# Mutating a nanobody against a Staphylococcus gallinarum ribosomal protein

This site on a ribosomal protein from Staphylococcus gallinarum mixes greasy helix and strand surfaces with lysines and arginines. A binder, here a nanobody, has to cover the nonpolar parts without stranding those positive charges away from water. All structures and effects below come from a structure prediction model, and no binding was measured.

Target sequence: MNKDQIINFLGLAMRAGKVKTGESVILNDLKKNKLKFVIVASDASENTTKVIKNKCDSNRVPMRIFASRVELGQALGKSERVNIGIYRSRFC

Starting nanobody: QVQLQESGGGLVQAGGSLRLSCAASGSIFGIIFMDWDRQAPGKQRELVATISVDGSTNYADSVKGRFTISRDNAKNTVYLQMNSLKPEDTAVYYCNALIVLASGDIDYYWGQGTQVTVSS

A model of the two together, with the target as the first chain:
């Protein structure tokens, strides 16, 4: 599986309601223990990355850097997106 | 449905080397990330190294230049080459992975851990 195939799968997951994007949504849903993983774009700002990383760390949810904001936006059928939250099955 | 199997841990003298392996098995369509974490007694679990599907790597500052993560996509296996080991590297090392299942679901998996002990 290559990067483009992963990006296509993220788009399918968005249409299936298994992932969401948006800093406020993700930060709130981390606090509610709805997320199992967070992806942050490699070109997200330092402030955005730090805020999301700190929230992930405090809620014991793994966060990793993957792709660009343009690539994540294209995957989700949106303009540029800096984050993706992957939801636990009971919340999607 | 997916299992992560770590191997390669053990006792080694300071300055020595170990190579950890983690094989993923099950109904896997693809692996987005494979990681190594570690946890020493009484310490918080910390990310040691990660490798993504595009081959990008990241390391904790404490291991940069000493540890190398690599993957074999044909075997769904990740390796951690640990050189110049220090007593501070003593911990249980856990393999983790973010996996796309053959069903199309995306899940995060953890191994049971392998002990690494570095004697002075």
């Amino acid at each position: 599986m290559n990067k483009d195939q992963i990006i296509n799968f993220l788009g399918l997951a968005m249409r299936a309601g298994k992932v969401k994007t948006g800093e406020s949504v993700i930060l709130n849903d981390l606090k509610k223990n709805k997320l199992k993983f967070v992806i942050v774009a490699s070109d997200a700002s330092e402030n955005t990355t730090k805020v999301i990383k700190n929230k992930c760390d405090s809620n014991r949810v793994p966060m990793r850097i993957f792709a660009s904001r343009v690539e994540l936006g294209q995957a989700l059928g949106k303009s540029e997106r800096v984050n993706i939250g992957i939801y636990r099955s009971r919340f999607c | 449905q997916v299992q992560l199997q770590e191997s390669g841990g053990g006792l080694v003298q300071a300055g020595g080397s170990l190579r950890l392996s983690c094989a993923a098995s099950g109904s896997i369509f693809g692996i987005i990330f494979m990681d190594w974490d570690r946890q020493a007694p009484g310490k918080q679990r910390e990310l040691v190294a990660t490798i993504s599907v595009d081959g990008s790597t990241n390391y904790a500052d404490s291991v940069k230049g000493r540890f190398t993560i690599s993957r074999d996509n044909a075997k769904n296996t990740v390796y951690l080459q640990m050189n110049s080991l220090k007593p501070e590297d003593t911990a249980v090392y856990y393999c983790n992975a973010l996996i796309v299942l053959a069903s199309g679901d995306i899940d995060y998996y953890w191994g049971q851990g392998t002990q690494v002990t570095v004697s002075s």

Residues are numbered sequentially along each chain, without an antibody numbering scheme. Mutations are always in the binder, and each mutant is built on the running best and compared with it.

## F29L, F33P and V100F

Binder F29 (CDR1) and V100 (CDR3) both lie against target M1 and F9, while F33 (CDR1) covers target F37, R64, I65 and F66. The predicted interaction with this mutant suffers badly, and the starting design stays. The model cannot place the mutant reliably. Proline removes a broad aromatic surface and restricts the backbone, but the three effects cannot be separated.

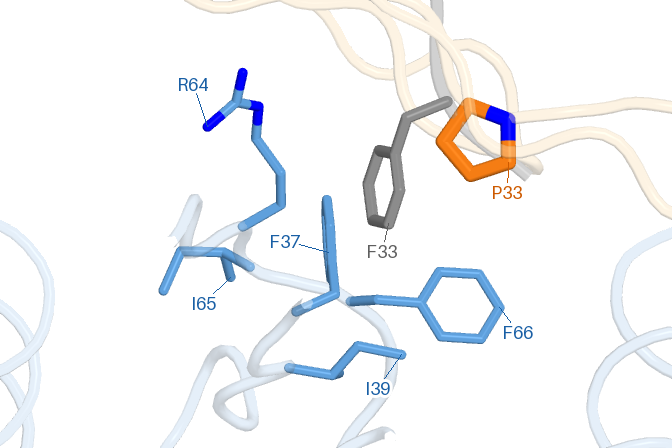
F33P, with the mutant overlaid on the earlier pose, shows the old side chain in gray, the new in orange and target F37, I39, R64, I65 and F66 in blue. These views use one predicted model apiece and draw its polar contacts as dashes; the discussion ignores those that don't recur across predictions.

## L98V

In CDR3, L98 contacts the target's strand residues F37 and I86. The L98V mutant loses predicted affinity and is dropped. Valine keeps F37 but loses I86, and is probably too short to fill this nonpolar space.

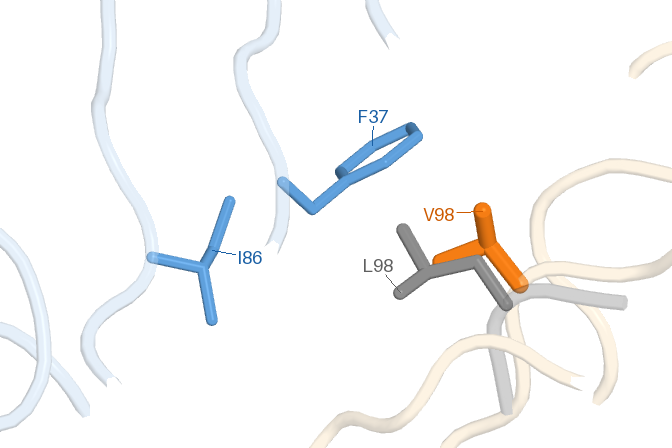
L98V beside target F37 and I86.

## D54Y

D54, in CDR2, forms a salt bridge with target K3. With tyrosine here, the modelled hold on the target is looser, so aspartate stays. Y54 touches target K3, I7 and E71 and makes hydrogen bonds involving the backbone with K3 and A75. These contacts apparently do not repay the lost charge pair.

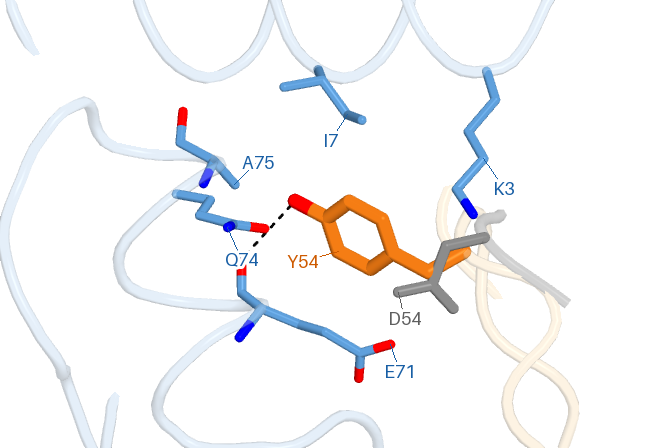
D54Y, with the old binder overlaid on the new pose, near target K3, I7, E71, Q74 and A75.

## Y108G

Y108, in CDR3, rests on target F37 and P62 and hydrogen-bonds to R64. According to the prediction, the mutant binds better and becomes the running best. Glycine only grazes target K36, but binder N96 takes over the P62 contact and the bond to R64, and binder I106 reaches target F9. Removing the ring plausibly lets its neighbours settle closer.

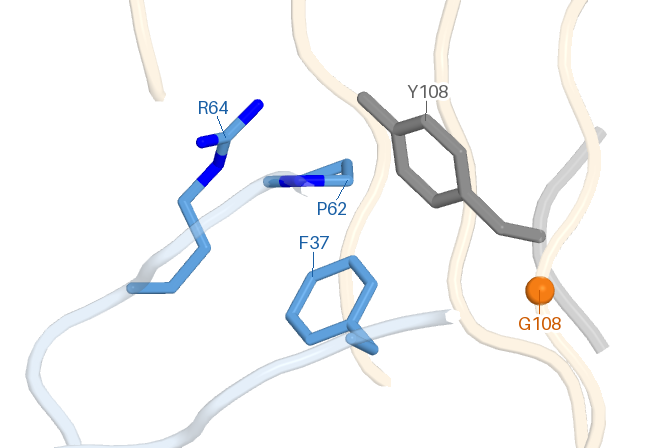
Y108G beside target F37, P62 and R64.

## D105M

D105, in CDR3, starts out paired with target K18 but hardly touches it in the running best. Given D105M, predicted binding rises, and the mutation is kept. Methionine lies along target A13, A16 and K18, while binder D107 gains a salt bridge to K18. A flexible nonpolar chain seems to suit these helix alanines, especially with another acid serving the lysine.

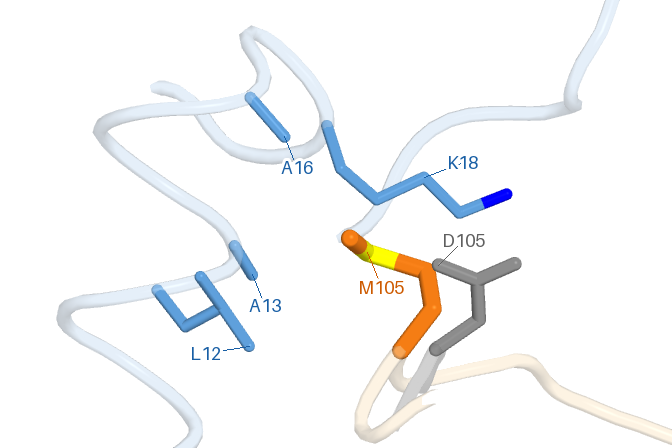
D105M beside target L12, A13, A16 and K18.

## F29L, S103D and I106L

Binder F29 touches target M1 and F9. In CDR3, S103 has no lasting contact, and I106 sits on target F9 and L10. Computed binding after these mutations is stronger, and all three are carried forward. L29 keeps only F9, D103 remains unengaged, and L106 adds A13. Binder W110 also gains a hydrogen bond to the backbone of target R60. Leucine may fit the helix better at 106, but no mutation is tested alone.

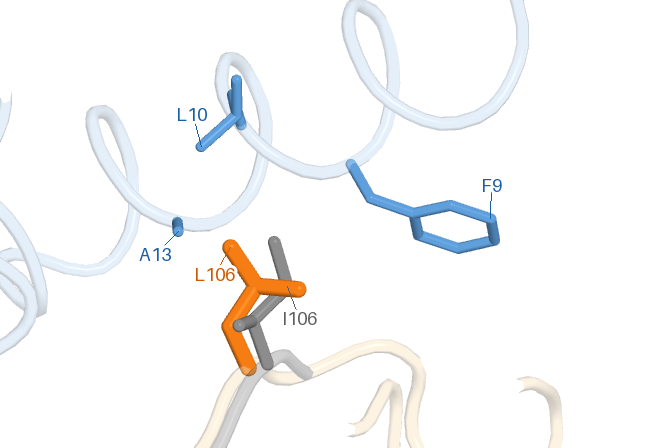
I106L beside target F9, L10 and A13.

## L98H

Binder L98 now leans on target F37. The modelled interaction with the L98H mutant suffers severely, and leucine stays. No dependable pose emerges. A rigid, polar ring is probably a poor match for this greasy spot.

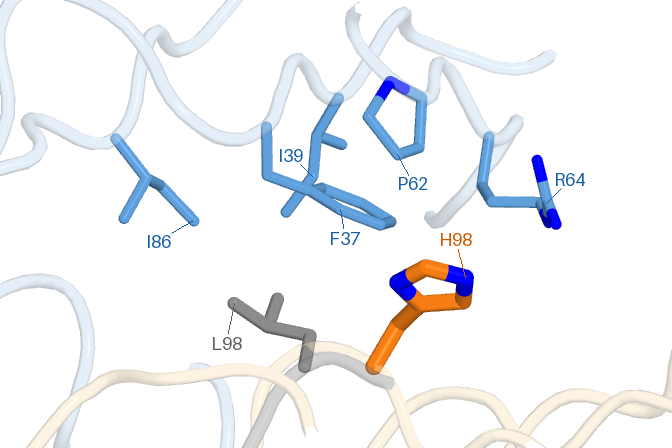
L98H near target F37, I39, P62, R64 and I86.

## M105G

Binder M105 spans target A13, A16 and K18. The M105G mutant loses much predicted affinity and is discarded. Glycine holds no steady contact, and binder L106 slips off target F9. This supports the inference that methionine earns its place by covering the helix.

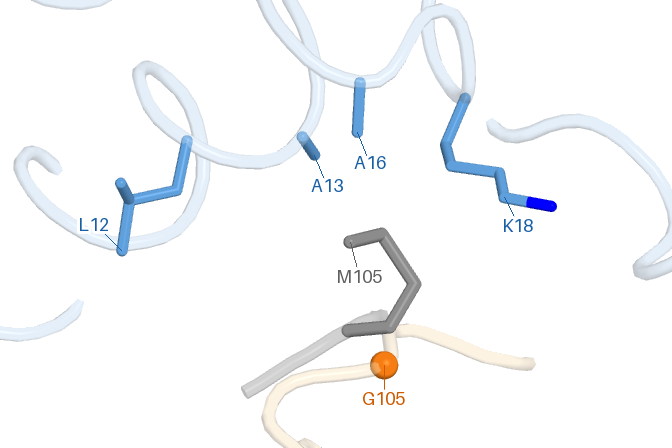
M105G beside target L12, A13, A16 and K18.

## F33L, L98M and G108S

Binder F33 covers target F37, I39, R64 and F66, L98 touches F37, and the G108 backbone hydrogen-bonds to K36. The predicted hold of this mutant is far looser, and none of its mutations is kept. Its pose is too uncertain to interpret. Reshaping both side chains on target F37 may disturb the fit, though serine could also be responsible.

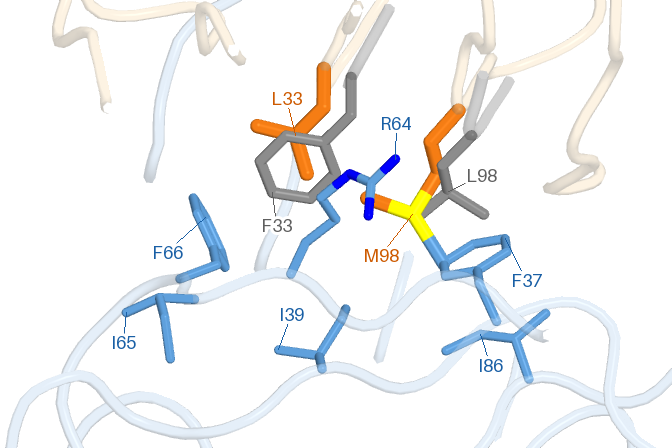
F33L and L98M near target F37, I39, R64, I65, F66 and I86.

## V100I, G104S and L106F

Within CDR3, V100 contacts target M1 and F9, G104 brushes F9 and L12, and L106 touches F9, L10 and A13. The mutant is predicted to bind far worse than the running best, which stands. I100 keeps the same partners, S104 skims F9, and F106 trades L10 for V19 and I86. Binder L29 loses target F9. Three larger residues may crowd the helix, but none can be singled out.

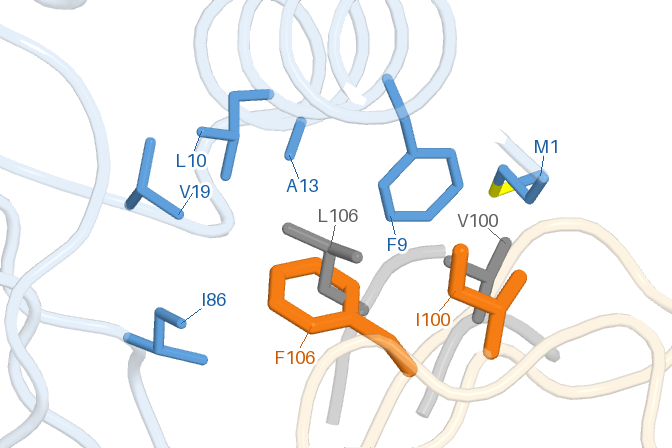
L106F and V100I near target M1, F9, L10, A13, V19 and I86.

## G108N

Binder G108 bonds to target K36 through its backbone. Given G108N, modelled binding drops, so glycine remains. Asparagine keeps that bond and adds contact with K36 and F37, but binder N96 loses its hydrogen bond to target R64. A side chain here seems to interfere with that neighbour.

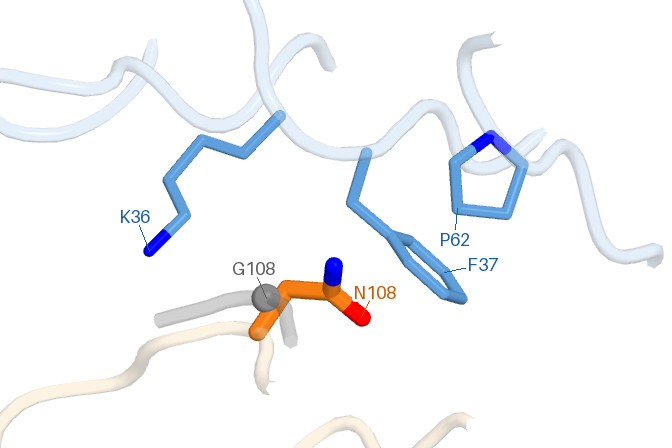
G108N beside target K36, F37 and P62.

## D35E

D35, in CDR1, sits against target R64 and forms a salt bridge with it. Predicted binding after D35E is much weaker, and aspartate is retained. Glutamate still pairs with R64, but the binder's framework D37 loses its own bridge to that arginine. The extra methylene likely upsets an arrangement in which both acids share it.

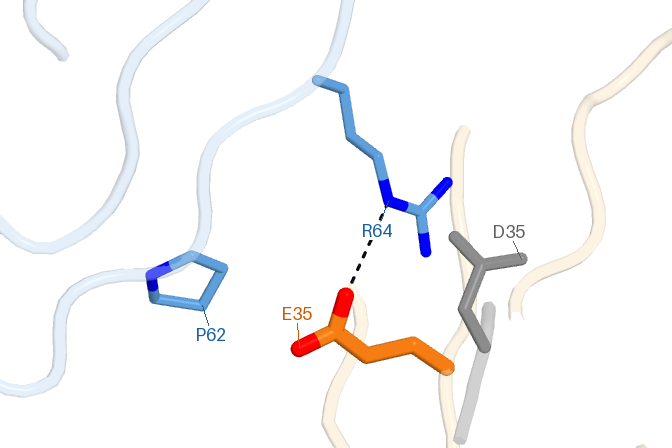
D35E beside target P62 and R64.

## I32Y

I32, in CDR1, meets the target's helix residue I6. The computed interaction with the I32Y mutant suffers greatly, and isoleucine stays. The model finds no trustworthy placement, so contacts offer no explanation. Tyrosine may simply be too bulky.

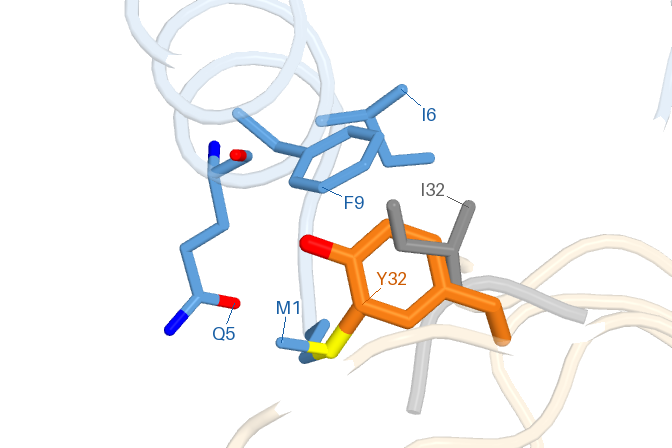
I32Y near target M1, Q5, I6 and F9.

## G104I

Binder G104 makes only glancing contact with target F9 and L12. The G104I mutant loses a great deal of predicted affinity and is set aside. Isoleucine engages target F9, L12, A13 and A16, yet binder L29 leaves F9 and binder T50 leaves R64. The loop may need glycine's small size or backbone freedom, which would also fit the mutant containing G104S.

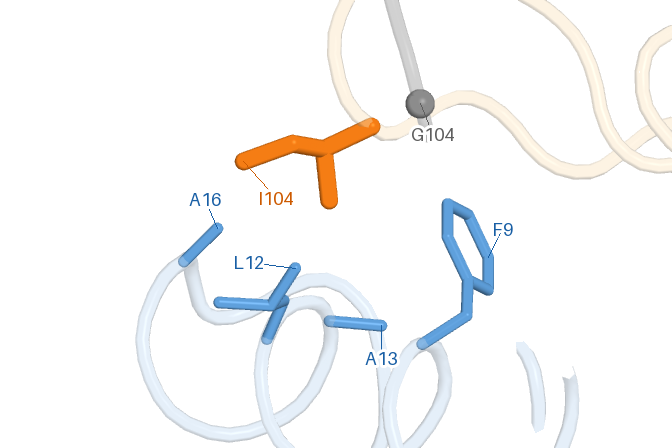
G104I beside target F9, L12, A13 and A16.

## A97G

A97, in CDR3, is only marginally in contact with target F37. With glycine, the modelled hold is looser, and alanine stays. The marginal contact persists, but binder D37 and N96 lose their polar links to target R64. The methyl group may steady the base of the loop and so act indirectly.

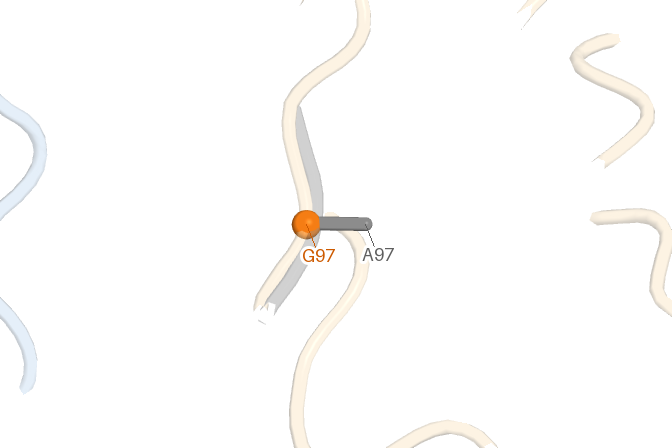
A97G, with no target residue close enough to be drawn.

## G108Y

This mutation restores the original tyrosine in place of binder G108, whose backbone bonds to target K36. According to the prediction, the mutant binds far worse than the running best, so glycine stays. The ring returns to target F37 and P62, the K36 bond disappears, and binder N96 loses both P62 and R64. As with asparagine, bulk here appears to cost more than it adds.

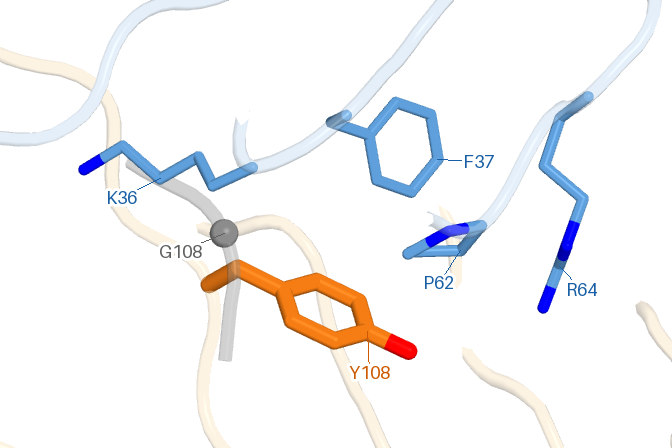
G108Y beside target K36, F37, P62 and R64.

## D107Q

D107, in CDR3, forms salt bridges with target K18 and K36. Given D107Q, predicted binding drops sharply, and aspartate is kept. Glutamine loses both bridges and scarcely reaches K18. A neutral amide probably cannot replace a negative charge between two lysines.

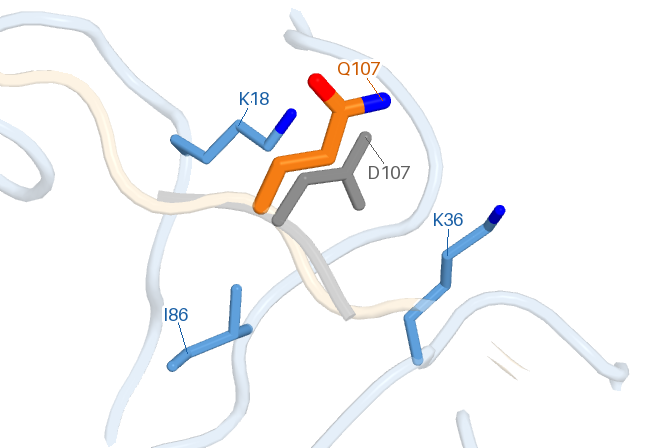
D107Q near target K18, K36 and I86.

## The resulting design

The best design overall carries F29L, S103D, D105M, I106L and Y108G. It is predicted to bind far better than the starting nanobody, and its interface is modelled with confidence.

Final sequence: QVQLQESGGGLVQAGGSLRLSCAASGSILGIIFMDWDRQAPGKQRELVATISVDGSTNYADSVKGRFTISRDNAKNTVYLQMNSLKPEDTAVYYCNALIVLADGMLDGYWGQGTQVTVSS

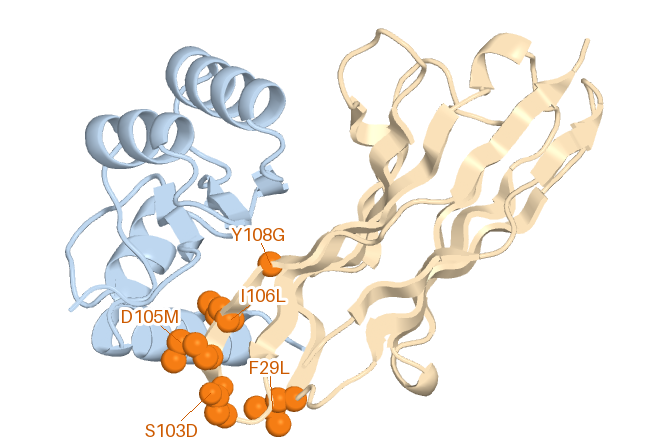
The final complex, with the target pale blue, the binder pale orange and the side chains that differ from the start as orange spheres.

## What this target wants from a binder

The predictions favor nonpolar side chains of moderate size along the target's helical face: binder I32 on I6, L29 and V100 on F9, L106 on F9, L10 and A13, and M105 over A13 and A16. On the strands, they favor binder F33 and L98 against target F37. Support for positions 29, 33, 100 and 106 is less direct, since these change only in combination.

The target's positive charges are best met by aspartates: binder D35 and D37 at R64, assisted by N96, and D107 between K18 and K36. Aspartate also fares better than tyrosine at binder position 54, near target K3. Glycine is favored at 104 and 108, and alanine over glycine at 97.

The changes to avoid, by these predictions, are neutralizing D107, lengthening D35, stripping the side chain from 105, putting a shorter or polar residue at 98, and adding bulk at 32, 104 or 108. Extra contacts at one position can come with losses elsewhere, so each mutation is best judged across the whole interface.